Q: How can a small helical binder cover exposed aromatic and aliphatic side chains on a set of strands while accommodating the charges around them?

A: That is the problem posed by this site on nicotinic acid mononucleotide adenyltransferase from Flavobacteriales. All structures and binding effects here are computed, not measured.

Q: The target sequence is: MRILIIIALMVSISLSAQKKNSSEFIKEGKFTKVITYHENGQIAQTGFLKKNRLHGRWISFDKNGKKLAMGSYNSGKKNGQWFFWRGDNLIELVYKNNTIIDKVEWGNKNKVVLNNL

The starting 67-residue minibinder is: DKRSELIKFTAQNADDDSFFKIVKLLKSMNEKQLTKAYSFVKRKLSEGGESREEFFSSLLSKLKELQ

Here is the predicted structure of the unmutated complex.
């Protein structure tokens, strides 16, 4: 109930300047490129589908364009290396068919020393 | 430690493809190799003047050489 009321109000208020808060699907042979957006118009997720299932590299971003998660799917299941940004830590998980089989934390609790480019 | 710093730096700044290739190489390196890689990155950053793409292409080449 409350969620539906909020959505309806936002649609009513933001018609003329609204960035699309939807998914784009772009056919590329056997793959479909997917791009989703935050309500502020910044990209939320990018990735691919194969046979309508999550496949290949997928990346998610926060509303400021910083990476939140990155990894790969195989036939809709997380598989291989995944990276999650958690504050100053970078968490690496290794998946096999959605099951976590390994975990590494990079950067412990110390700040990153190297400067940005 | 140097490995974690290099991995986090690369994760923040590199394109996805470069990141995965660089992480693979960094995970296989010993401390002597990591020290050389770390020094390379610090030197390149202090020099400046490269695009992001040029920087990580150079870094990837350096890591392959150190291997």
């Amino acid at each position: 109930m409350r969620i539906l009321i909020i959505i309806a109000l936002m649609v009513s208020i933001s018609l003329s300047a609204q960035k699309k808060n939807s998914s784009e699907f772009i056919k590329e042979g056997k793959f479909t490129k997917v791009i989703t957006y935050h309500e502020n118009g910044q990209i939320a997720q990018t990735g691919f589908l194969k046979k309508n299932r999550l496949h290949g590299r997928w990346i998610s971003f926060d509303k400021n364009g910083k990476k939140l998660a990155m990894g790969s799917y195989n036939s809709g299941k997380k598989n291989g290396q995944w990276f999650f940004w958690r504050g100053d830590n970078l968490i690496e998980l290794v998946y096999k068919n959605n099951t976590i089989i390994d975990k590494v934390e990079w950067g412990n609790k110390n700040k990153v020393v190297l400067n940005n480019l | 430690d140097k490995r974690s710093e290099l991995i986090k730096f690369t994760a923040q700044n590199a394109d996805d493809d470069s990141f995965f290739k660089i992480v693979k190489l960094l995970k296989s390196m010993n401390e002597k190799q990591l020290t050389k890689a770390y020094s390379f990155v610090k030197r390149k950053l202090s020099e400046g003047g490269e695009s992001r793409e040029e920087f990580f292409s150079s870094l990837l080449s350096k890591l392959k050489e150190l291997q």

Taking that binder as the first reference, what does F9Y/F56Y do?

A: It is predicted to diminish binding sharply. Binder F9, in helix 1, rests on target L114 and L117, and F56, in helix 4, on L117. The variant has no reliable pose. Hydroxyls may be costly beside these leucines, though neither mutation is isolated.

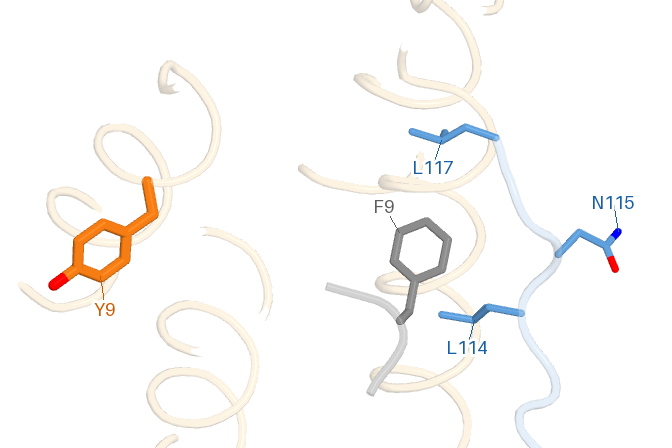
F9Y overlaid on the reference pose near target L114, N115 and L117, with the old side chain gray, the new orange and target residues blue. Here and below, any dashes link polar atoms that lie close in one sampled model; the text goes by what most predictions agree on, which may be fewer bonds.

Q: What about D16K/F19M, in helix 2?

A: The pair is computed to be neutral, so the reference stays. Binder M19 keeps the phenylalanine's contacts with target M70 and F83, plausibly because it is also hydrophobic. K16 still touches M70 but loses the aspartate's contact with R57.

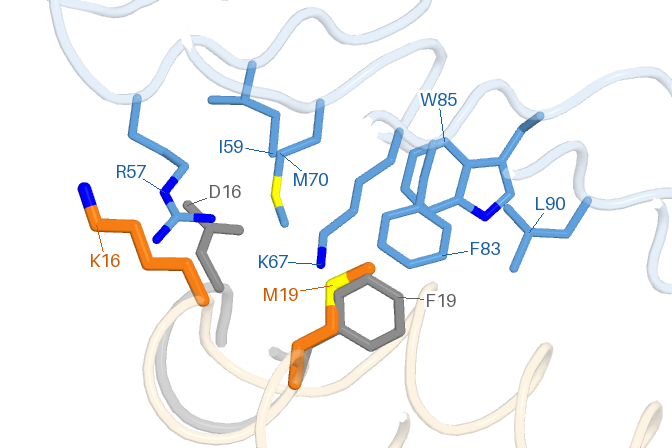
D16K/F19M near target R57, M70 and F83.

Q: And I7Y, in helix 1?

A: This is computed to be strongly unfavorable. Binder I7 lies against target W106, whereas the tyrosine variant cannot be placed with confidence. The larger, more polar ring may not fit there.

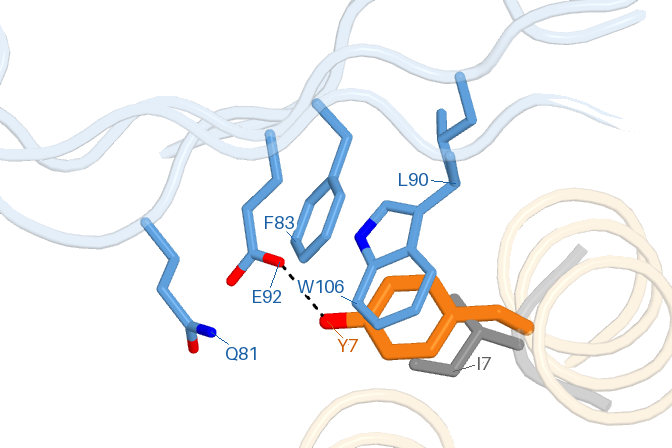
I7Y near target F83, L90 and W106.

Q: How does K8I/A11D fare?

A: It is predicted to diminish binding greatly. Binder K8 hydrogen-bonds to the target's D88 backbone and touches L90 and W106, while A11 nestles against W85 and L90. No dependable pose remains. Losing the hydrogen bond or burying a charge could each be responsible.

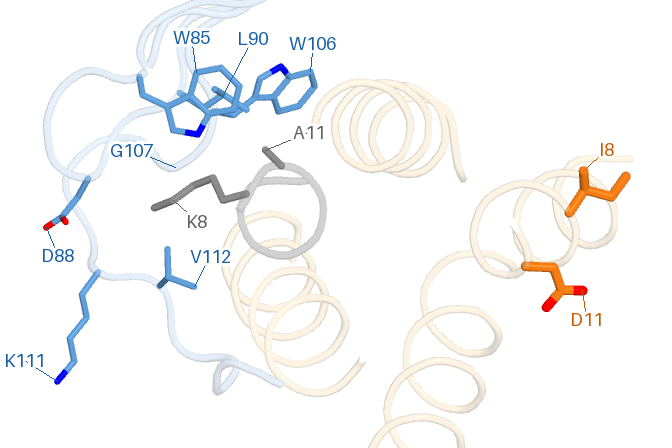
K8I/A11D overlaid on the reference pose near target W85, D88, L90 and W106.

Q: What happens with I7P?

A: Proline is computed to be highly unfavorable, leaving the binder's placement uncertain. It lacks a backbone amide hydrogen, so it may distort helix 1 as well as forfeit isoleucine's fit against target W106.

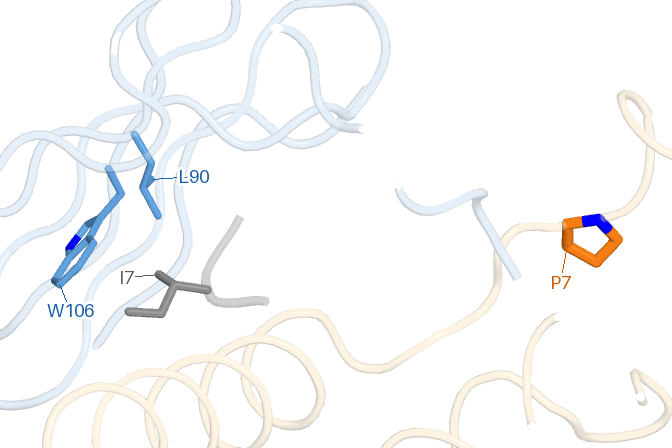
I7P overlaid on the reference pose near target L90 and W106.

Q: And I7F?

A: It too is predicted to diminish binding sharply. Binder F7 retains target W106 and adds F83 and L90, so the contacts don't explain the loss. Together, the variants here suggest that isoleucine's shape matters more than hydrophobicity alone.

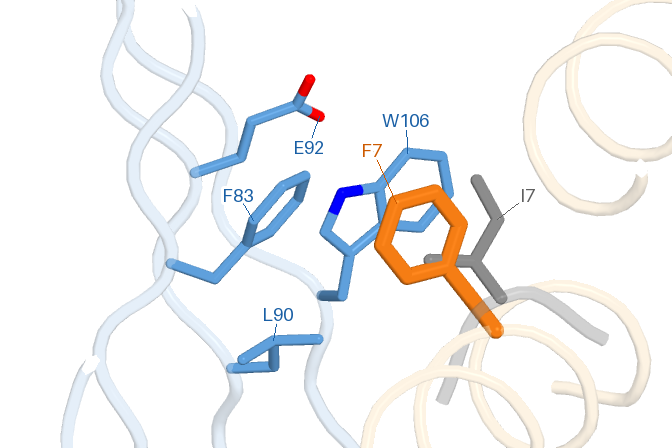
I7F near target F83, L90 and W106.

Q: What does S58N do in helix 4?

A: Predicted binding is essentially unchanged. Neither polar side chain makes a lasting contact with the target, and the reference keeps serine.

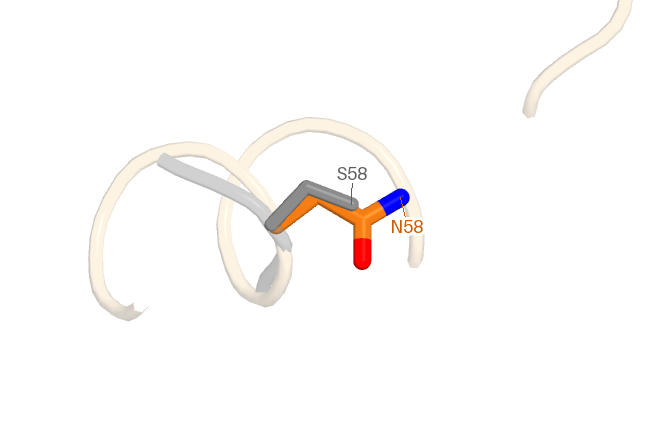
S58N, with no target residue close enough to draw.

Q: What about F20L, in helix 2?

A: It is predicted to boost binding and becomes the reference. Binder F20 touches target R57, M70, Q81 and F83, while leucine keeps only the hydrophobic M70 and F83. Elsewhere, binder D17 gains a salt bridge to R57, F19 reaches target L90 and V23 reaches F83, although binder A14 loses its backbone hydrogen bond to target K67. The smaller side chain may let the helix settle better.

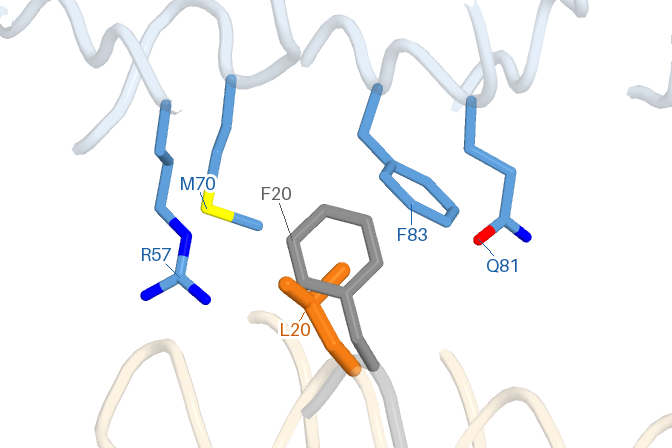
F20L near target R57, M70, Q81 and F83.

Q: How does D16K/K27I compare with that reference?

A: It is computed to be very unfavorable. Both mutations remove a salt bridge, binder D16's with target K67 and binder K27's with target E92, and no trustworthy pose emerges. K27 also lies against target W106. The earlier tolerance of D16K casts suspicion on K27I, but that involved a different partner mutation and reference.

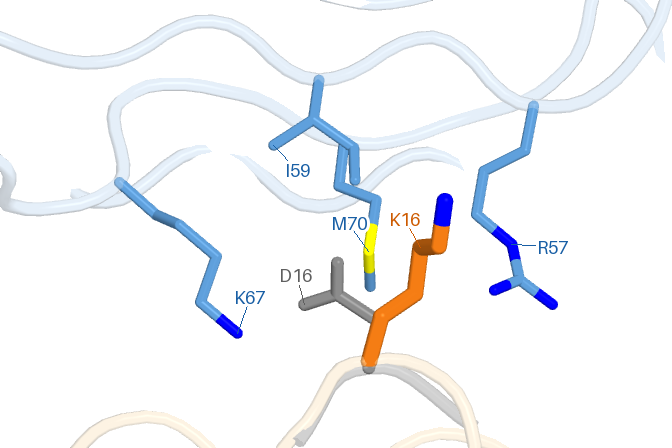
D16K overlaid on the reference pose near target R57, K67 and M70.

Q: And S61N, in helix 4?

A: The computed effect is negligible, and it is not carried forward. This binder position has no stable target contact before or after.

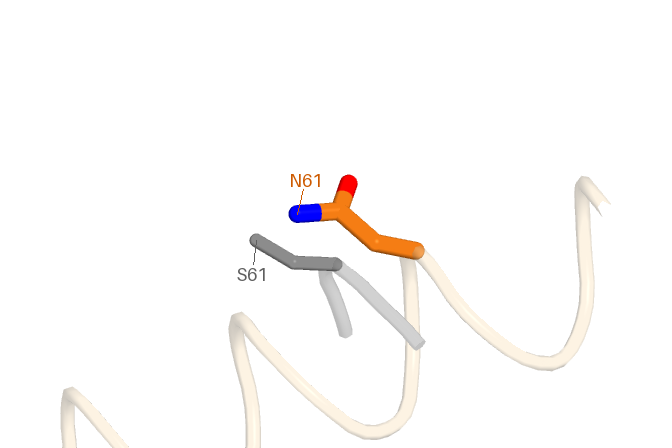
S61N, with no target residue close enough to draw.

Q: What comes of V23L, in helix 2?

A: It is computed to be favorable and joins the reference. Both side chains touch target F83, but leucine reaches farther and generally suits helices better, either of which may help. Binder A11 and Q12 gain hydrogen bonds to target K67, and Q12 also meets K66. In exchange, binder K8, F19 and L20 lose touch with target G107, L90 and M70, respectively.

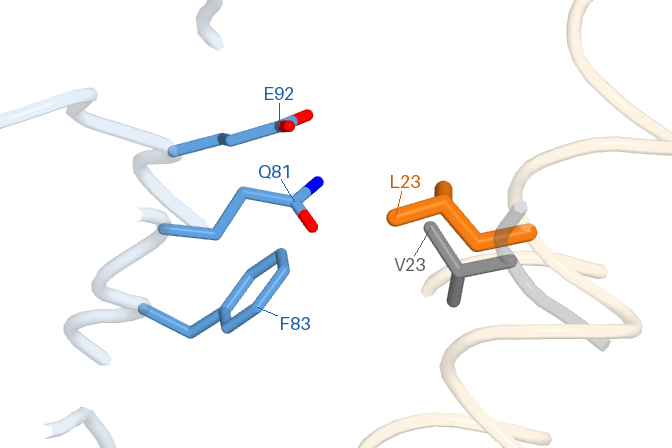
V23L near target Q81, F83 and E92.

Q: What about D16P/Y38F?

A: The pair is predicted to boost binding, making this variant the reference. Binder P16 stays against target R57 and M70, giving up the salt bridge that aspartate makes with R57 in the preceding reference. In helix 3, binder F38 keeps target L114 but loses V112. Proline may stabilize the start of helix 2, and phenylalanine may suit its nonpolar neighbor, but the credit cannot be divided.

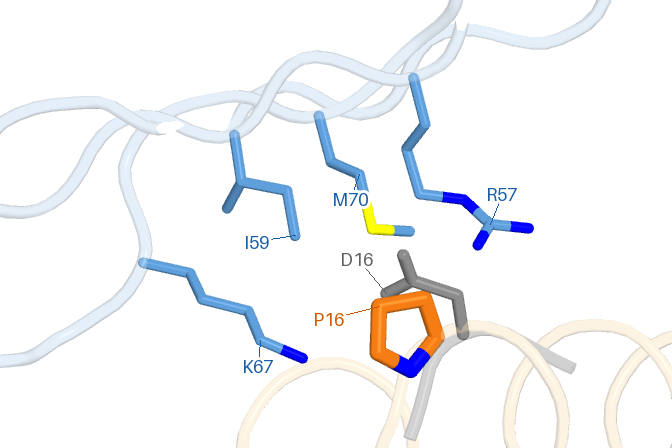
D16P near target R57, K67 and M70.

Q: And F55Y, in helix 4?

A: It is computed to make little difference and is not kept. Binder F55 touches target L117, while tyrosine has no persistent target contact, suggesting that this contact is dispensable.

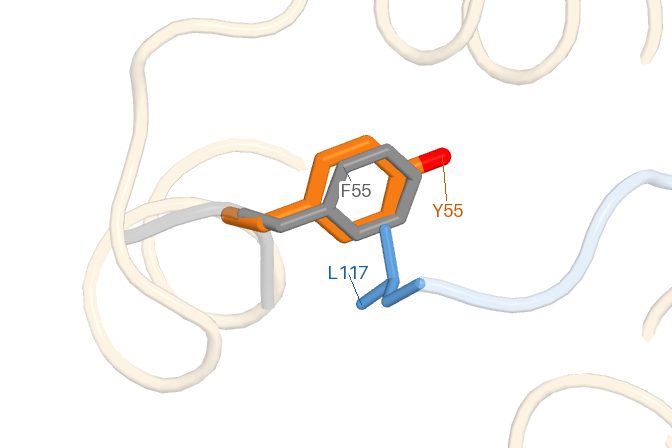
F55Y near target L117.

Q: What does K8Y/N13S do?

A: It is predicted to diminish binding. Binder Y8 trades lysine's hydrogen bond to the target's D88 backbone for one to G87, and leaves W106 for W85, D88, N89, L90 and N108. Binder position 13 only grazes the target's tail either way, while S4 and E5 gain contacts with target G107 and N110. Helix 1 may sit less well despite the additions, though neither mutation is isolated.

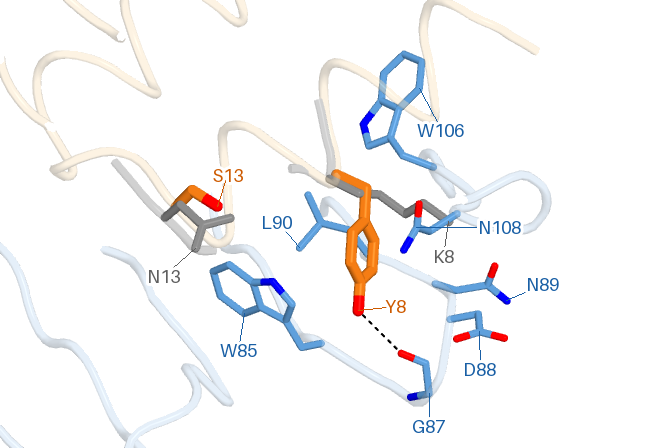
K8Y/N13S near target W85, G87, D88 and W106.

Q: How about Q12L?

A: This mutation is computed to be unfavorable. Binder Q12 lies along target K66 and K67 and hydrogen-bonds to the K67 backbone. Leucine merely brushes K67 and W85, and its inability to form that bond probably contributes.

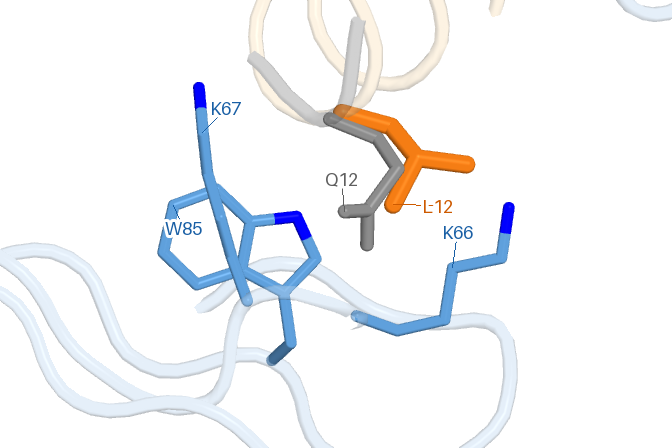
Q12L near target K66, K67 and W85.

Q: And R3E, early in helix 1?

A: Reversing the charge is predicted to diminish binding. Binder E3 still touches target W106, but binder F9, F38 and V41 all lose target L114. Arginine generally pairs better with a tryptophan ring than glutamate does, which may matter, though it does not directly explain those distant losses.

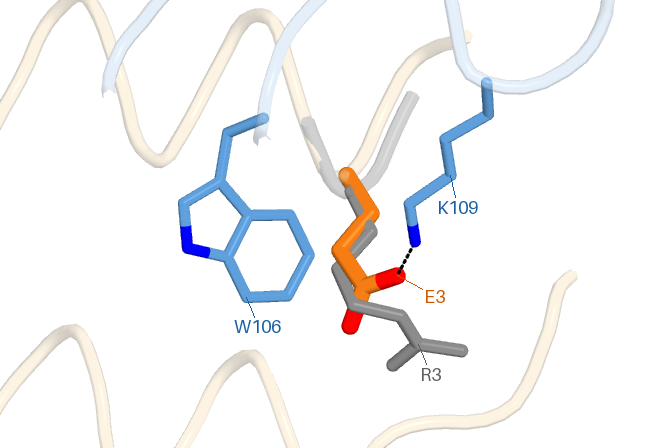
R3E near target W106 and K109.

Q: What about F19I, in helix 2?

A: It is computed to be unfavorable. Binder I19 keeps target M70 and F83, while binder K8 gains a contact with target L90 and Q12 a backbone hydrogen bond to K67, so the contacts leave the loss unexplained. Since methionine is tolerated alongside D16K, isoleucine's branching near the backbone may be the difficulty.

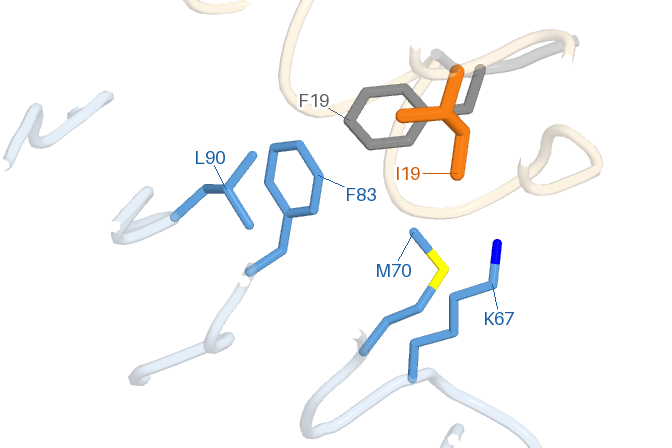
F19I near target K67, M70, F83 and L90.

Q: Which design is best overall?

A: The one carrying D16P/F20L/V23L/Y38F. It has a confidently modelled interface and is predicted to bind far better than the start.

Its sequence is: DKRSELIKFTAQNADPDSFLKILKLLKSMNEKQLTKAFSFVKRKLSEGGESREEFFSSLLSKLKELQ

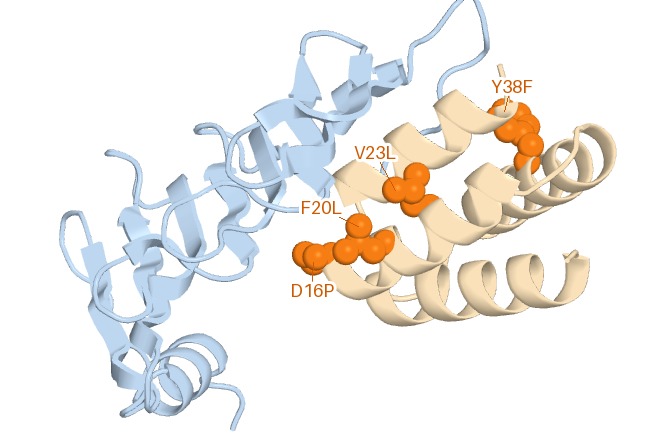
The final complex, with the target pale blue, the binder pale orange and side chains changed from the start as orange spheres.

Q: What does this target want from a binder?

A: The predictions favor closely fitted hydrophobic side chains over the strands: binder I7 against target W106, small A11 against W85, F19 over M70 and F83, and L20 and L23 on F83. Binder F9, F38, V41, L45 and F56 provide nonpolar cover for the target's L114 and L117, and P16 is favored together with F38.

Around that core, they favor retaining binder R3 beside target W106, K8 and Q12 for hydrogen bonds to the D88 and K67 backbones, and D17 and K27 for salt bridges to R57 and E92. Binder positions 55, 58 and 61 accept the conservative mutations tried.

They argue against aromatics or proline at binder position 7, glutamate at 3, leucine at 12, isoleucine at 19, and the pairs F9Y/F56Y, K8I/A11D, K8Y/N13S and D16K/K27I. In these predictions, how a side chain fits appears to matter more than how many target residues it touches.